Q: How does a binder grip a surface where aromatic rings and a proline, which favor burial, lie beside polar and charged groups that need water or a partner? That is the problem at this site on a bacterial glutaredoxin.

The target sequence is: MDSLILKNQITIFTTTYCPYCTFAKDFLTRNALPFVEIDVTGNTSFREDLVKKTGGRTTVPQIFIGETSIGGYDDLMALSKTNNFEKLLKNAGIMLKNPLD

The starting nanobody is: QVQLQESGGGLVQAGGSLRLSCAAAGRTSSIDFMGWFRQAPGKEREFVGTMDWSTGNTYYADSVKGRFIISRDNAKNTVYLQMNSLKPEDTAVYYCAAHIYNPIWGDFNVYWGQGTQVTVSS

The predicted pose of the binder on its target:
Amino acid sequence: MDSLILKNQITIFTTTYCPYCTFAKDFLTRNALPFVEIDVTGNTSFREDLVKKTGGRTTVPQIFIGETSIGGYDDLMALSKTNNFEKLLKNAGIMLKNPLD
Amino acid sequence: QVQLQESGGGLVQAGGSLRLSCAAAGRTSSIDFMGWFRQAPGKEREFVGTMDWSTGNTYYADSVKGRFIISRDNAKNTVYLQMNSLKPEDTAVYYCAAHIYNPIWGDFNVYWGQGTQVTVSS
């Protein structure tokens, strides 16, 4: 688990057909925010480890900016409307190239 | 718990249009999204577009945005896919999908139709 969540990347844990996973990836892609996707479909033990890592979050997607767990799609959208989003990206070495779309 | 029936597939020339329909039966009151995926031979099933059933908001894959339009008839529990400006790369089996959230598992159950073939000739 920890070897997949790196200081200088966005990491997203997904299942194959989850609509909110698709929406989150679309948001990141259209805003030129590179990410690493980890598909956890059918991997019950890995999903349980992810619940522990996130402090009890049971849903997908699970999104990390660097080592910070930010939650799911709704959390990403809420965060993106605040000044803290760019600060978190900067702390992870990620530069927002354009205004959010 | 939900049964889906697609219709409207067929053969069409490039630049043409088709309209797909998908009627839902069974426990339709719990549907969170209704939409469409497609699968070309030798490729993985890919997202086309979906509608959030509570809000009516639509979401599309980039490859179809601006050409495909999802609409619905709530009285008939039916979602439509209007496909315009069709290209040979749109050739695929199109599957209707209904997403129903499962709070026990924290994910969606996906219910699929049997698929309808769309073939776009050049």

A: Numbering runs sequentially along each chain, with no antibody scheme. All structures and effects here are computed, and none is confirmed by experiment. Initially, the binder's CDR loops cover the target's P19, Y20 and helical F23, while CDR3 also reaches the loop residues T15 and Y17. Each variant makes replacements in the binder and is compared with the template, the best design so far.

Q: Is T50N+G106D predicted to be a stronger binder than the template, or a weaker one?

A: A weaker one. In the template, T50 in CDR2 rests against the target's F23, and G106 in CDR3 grazes its R47, T58, T59 and V60. The variant has no reliable pose. An amide may suit the ring poorly, or aspartate may crowd the glycine's space, but the effects cannot be separated.

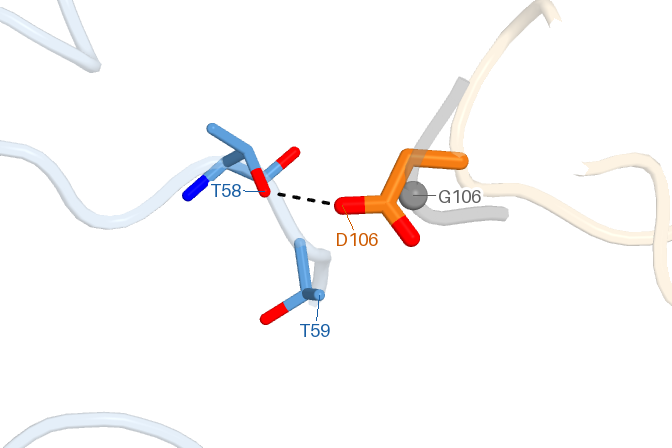
G106D near the target's T58 and T59, with the old side chain in gray, the new one in orange and target residues in blue. In every panel, a dashed line is a polar contact in that particular model; only those that persist from model to model count as bonds in the text.

Q: Does T50S improve predicted binding?

A: No, it makes it worse, and the binder cannot be placed with confidence. Serine keeps threonine's hydroxyl but lacks its methyl group, so that small nonpolar surface probably helps the contact with the target's F23.

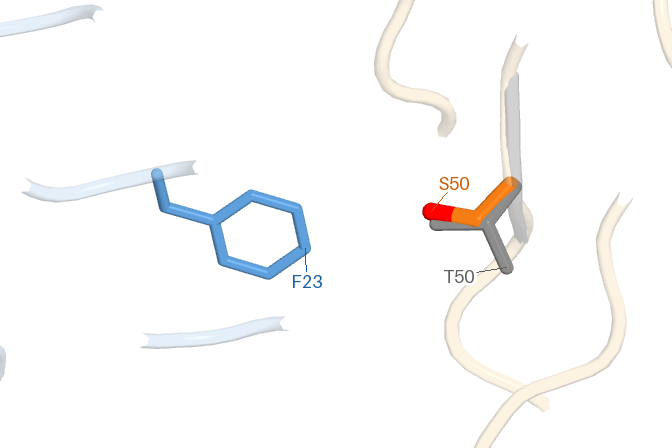
T50S beside the target's F23, with the variant overlaid on the template's pose.

Q: Is H99Y+I100R expected to be deleterious to binding?

A: Yes, it is predicted to be. Both sit in CDR3, where H99 hydrogen-bonds to the backbone of the target's Y17 and leans on its P19, while I100 has no consistent contact. The variant's pose is uncertain. Tyrosine may misplace the hydrogen-bond donor, though arginine could also disturb the loop.

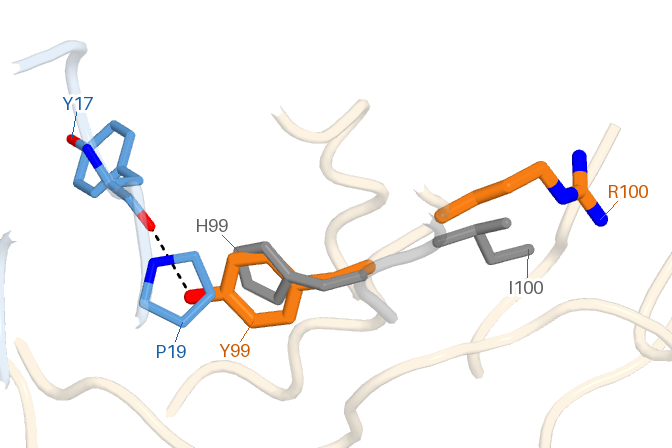
H99Y+I100R with the target's Y17 and P19.

Q: What would you anticipate for binding with F33M?

A: A predicted decline. F33 in CDR1 nestles against the target's P19, Y20 and F23, and with methionine no dependable pose emerges. Both side chains are hydrophobic, which suggests that the flat, rigid ring matters too.

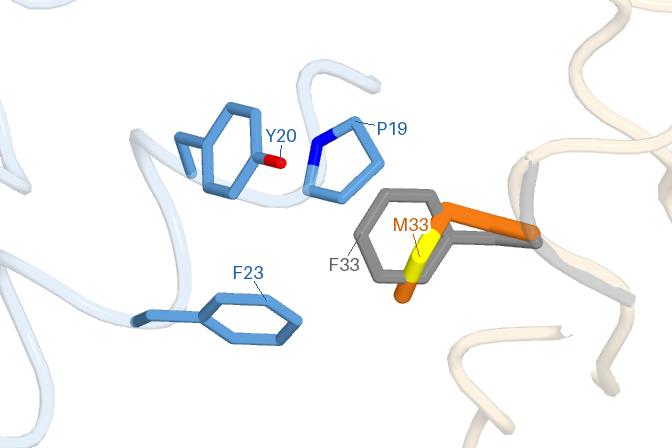
F33M among the target's P19, Y20 and F23, with the variant overlaid on the template's pose.

Q: Does D52K+H99W come out stronger or weaker in the predictions?

A: Stronger, and it becomes the template. In CDR2, D52 has no lasting contact, whereas K52 hydrogen-bonds to the target's Y20. W99 keeps histidine's bond to the Y17 backbone and its contact with P19, and the binder's V110 now also meets Y17. Lysine offers reach, and tryptophan retains a ring NH on a broader surface, so either or both could explain the gain.

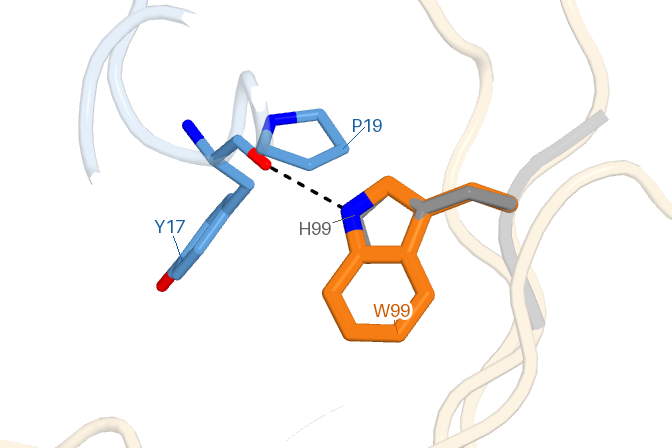
H99W with the target's Y17 and P19.

Q: Does Y59A+D107Y improve binding in the model?

A: No, predicted binding is far worse, with no trustworthy pose. In this template, Y59 in CDR2 lies against the target's F23, while D107 in CDR3 hydrogen-bonds to its T15 and forms a salt bridge with its R47. Alanine removes a ring and tyrosine swaps a compact charge for bulk, so both are plausible causes.

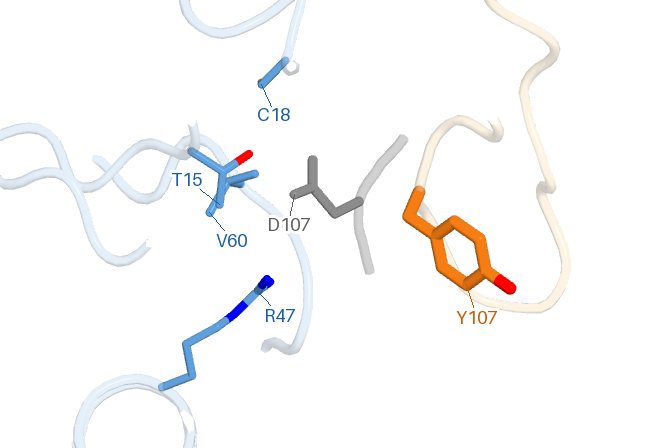
D107Y amid the target's T15, C18, R47 and V60.

Q: Is Y59N+G106R predicted to harm binding?

A: Yes, severely, and the pose is unresolved. Asparagine cannot offer the target's F23 the broad face that Y59 does. The backbone of G106 here hydrogen-bonds to the target's R47 and to the backbone of its V60, a close approach that a long, positive side chain might obstruct. Neither replacement is isolated.

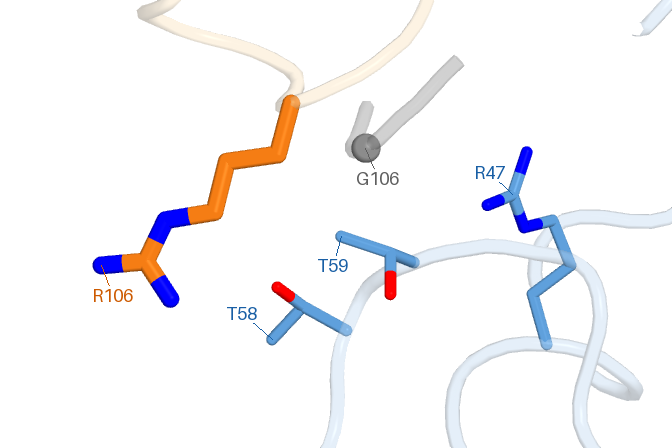
G106R near the target's R47, T58 and T59.

Q: What outcome would you expect from D107N?

A: A steep decline in predicted binding, with no convincing placement of the binder. Asparagine is nearly aspartate's size but is neutral and trades an oxygen acceptor for a donor. That rules out the salt bridge to the target's R47 and may spoil the bond to its T15, so the carboxylate itself seems important.

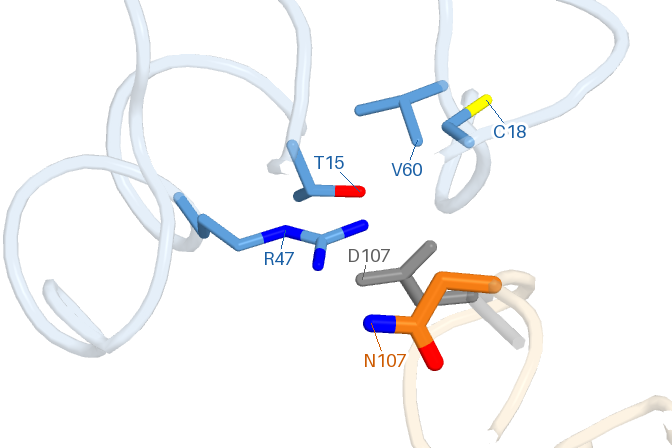
D107N amid the target's T15, C18, R47 and V60.

Q: Which better describes F33V+W105G in the predictions, stronger or weaker?

A: Much weaker, and without a reliable pose. Valine is probably too short to span the target's P19, Y20 and F23 as F33 does. W105 in CDR3 bonds to the target's R47 through its backbone, which glycine retains, but added flexibility could loosen the loop. Either may contribute.

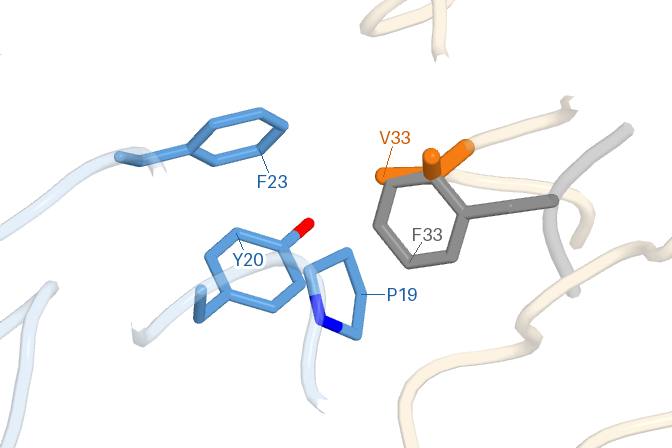
F33V among the target's P19, Y20 and F23.

Q: Does F108W improve predicted binding?

A: Yes, and it is carried into the template. F108 in CDR3 covers the target's P19 and Y20, and W108 keeps both while reaching its C18. The larger ring system appears to fill available space along the same patch.

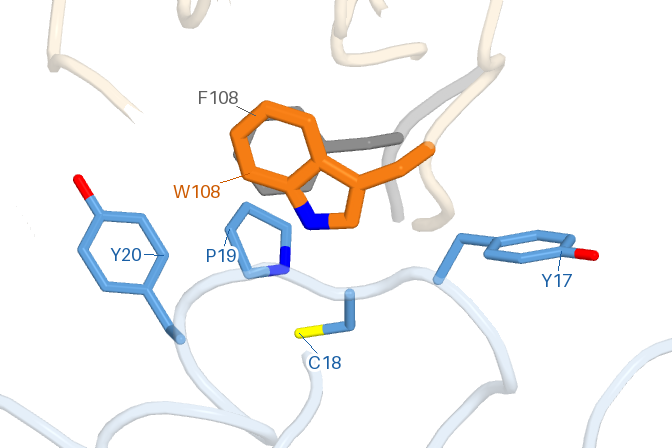
F108W against the target's Y17, C18, P19 and Y20.

Q: Is N57S deleterious in the model?

A: No, it is predicted to be about neutral, and the template keeps N57. Neither side chain at this CDR2 position makes a persistent target contact, so exchanging small polar groups probably leaves the interface undisturbed.

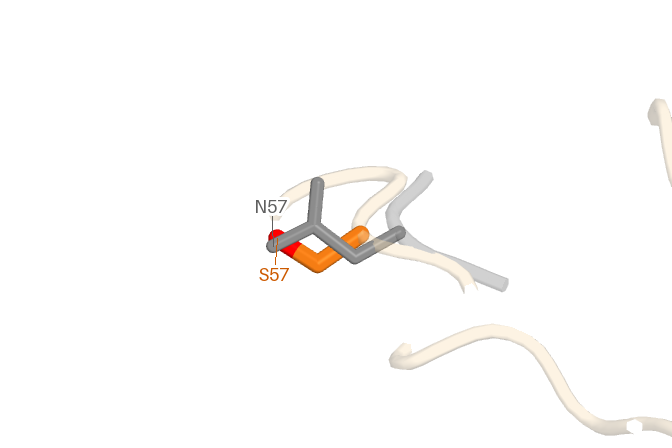
N57S, with no target residue near enough to be drawn.

Q: What would you anticipate from F33Y+W99V?

A: A large predicted decline, leaving the pose in doubt. Valine has no side-chain donor to replace W99's bond to the backbone of the target's Y17, and less surface for its P19. Tyrosine keeps F33's ring but may push a hydroxyl into tight packing with P19, Y20 and F23. Their shares of the loss are unknown.

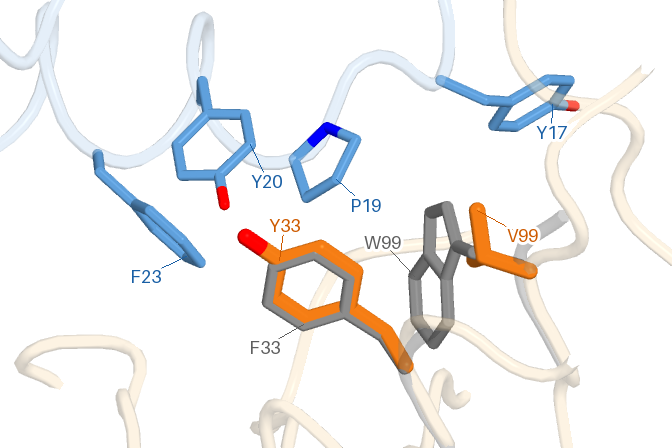
F33Y+W99V with the target's Y17, P19, Y20 and F23, the variant overlaid on the template's pose.

Q: Is F33I+D107S modelled as a stronger binder or a weaker one?

A: A far weaker one, with no settled pose. Isoleucine puts a branched chain where F33's ring meets the target's P19, Y20 and F23. Serine is shorter than D107 and uncharged, and may miss the bond to the target's T15. Other replacements at each position lower the prediction on their own, so both are suspect.

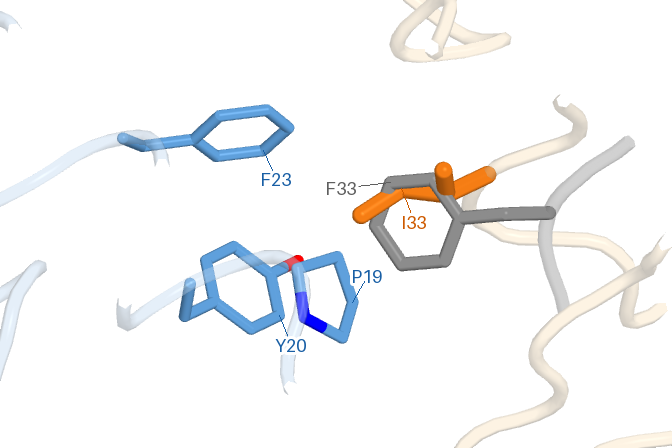
F33I among the target's P19, Y20 and F23.

Q: Does W105Q+W108D improve predicted binding?

A: No, it makes it much worse, and the pose shifts. W105 now only brushes the target's R47, and Q105 has no stable contact. W108 covers the target's C18, P19 and Y20, whereas D108 merely skims T15, C18, R47 and V60. The binder's D107 trades its hold on T15 for a salt bridge to R47, and W99 gains packing on Y17. Replacing a large ring with a charge on this hydrophobic patch is the likelier cause, though it is not isolated.

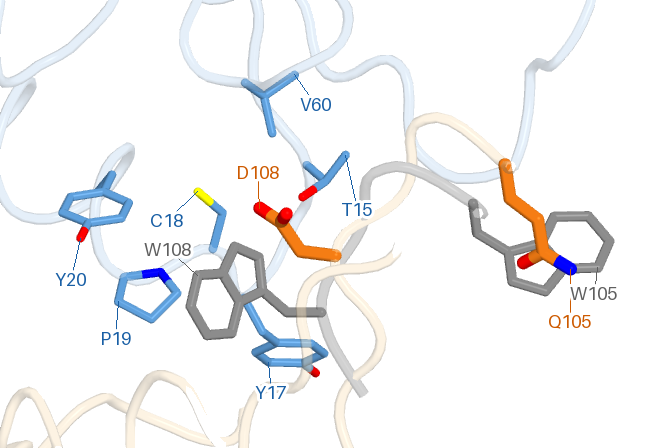
W105Q+W108D with the target's T15, Y17, C18, P19, Y20 and V60.

Q: Is N102D+W105H expected to be deleterious?

A: No, it is predicted to be advantageous, and both replacements enter the template. Position 102 in CDR3 has no regular target contact before or after, and H105 only grazes the target's R47, as W105 does. The contacts do not explain the gain.

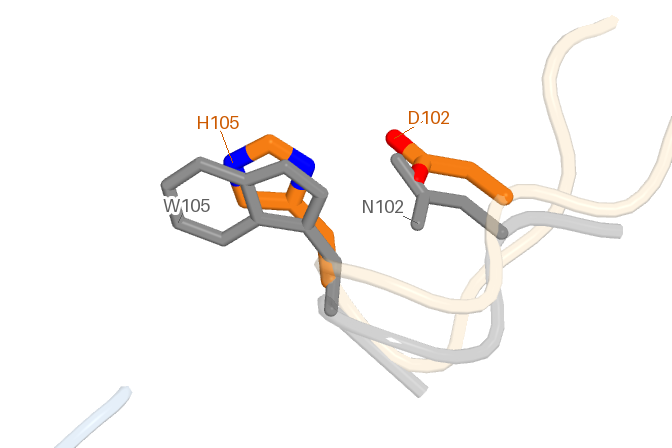
N102D+W105H, with no target residue near enough to be drawn.

Q: What would you expect for binding with F33I+G106S?

A: A sharp predicted decline, with no credible pose. F33's ring is again lost from the target's P19, Y20 and F23. Serine may also disfavor the loop shape that lets G106's backbone bond to the target's R47. As before, isoleucine has a companion replacement, so its own cost is unclear.

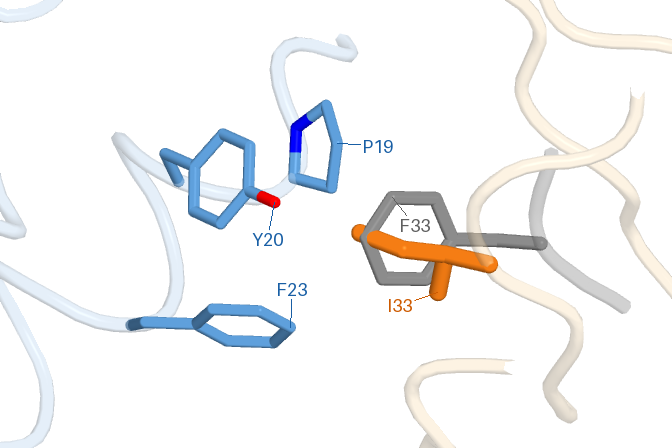
F33I beside the target's P19, Y20 and F23.

Q: Is F33H predicted to bind more strongly or more weakly than the template?

A: Far more weakly. H33 still meets the target's P19 and Y20 but loses phenylalanine's contact with F23. The binder's Y59 gains packing and a hydrogen bond with the target's D26, evidently too little to compensate. A smaller, more polar ring seems unable to fill this hydrophobic spot.

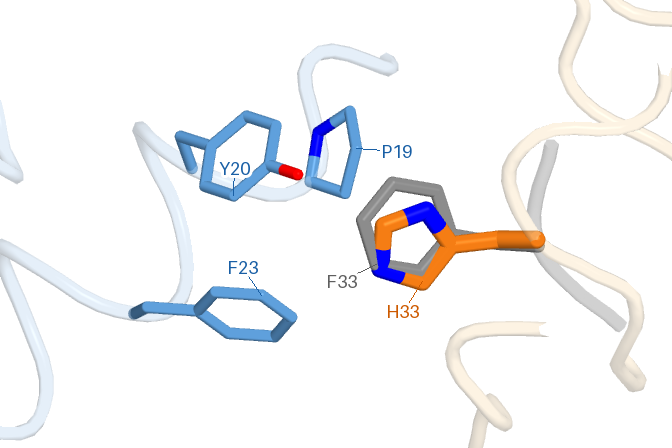
F33H among the target's P19, Y20 and F23.

Q: Which design is best overall?

A: The one carrying D52K+H99W+N102D+W105H+F108W. It is predicted to bind far better than the starting nanobody, with moderate confidence in the modelled interface.

Its sequence is: QVQLQESGGGLVQAGGSLRLSCAAAGRTSSIDFMGWFRQAPGKEREFVGTMKWSTGNTYYADSVKGRFIISRDNAKNTVYLQMNSLKPEDTAVYYCAAWIYDPIHGDWNVYWGQGTQVTVSS

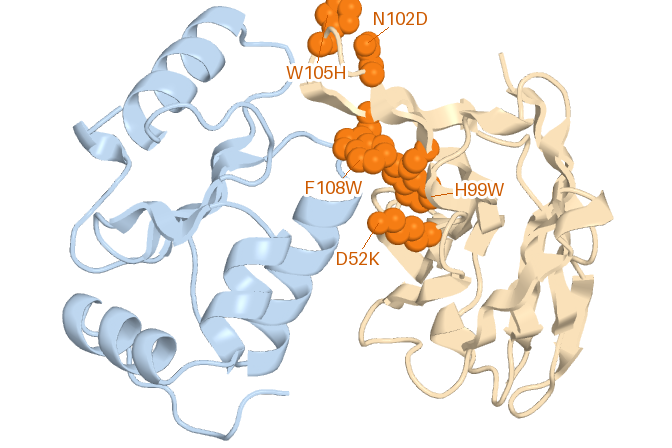
The final complex, with the target in pale blue, the binder in pale orange and side chains that differ from the start as orange spheres.

Q: What does this target want from a binder?

A: The predictions favor broad hydrophobic rings over the target's P19, Y20 and F23: phenylalanine at binder position 33 and tryptophan at 108, which also reaches C18. The binder's T50 and Y59 flank F23, while its F37, V110 and W112 pack against Y17.

Around that core, they favor well-placed polar groups. The binder's D107 offers a carboxylate to the target's T15, and its G106 presents backbone to R47. W99 and K52, favored as a pair, bond to the target's Y17 backbone and Y20 respectively. D102 and H105 are also favored together, for reasons that remain unclear.

The clearest things to avoid are methionine or histidine at 33, serine at 50 and asparagine at 107. Paired replacements also caution against shrinking 59 or 99, adding a side chain at 106 or putting a charge at 108. The binder's D62 and K65 remain near like charges on the target, D26 and R30, and whether relieving that would help is untested.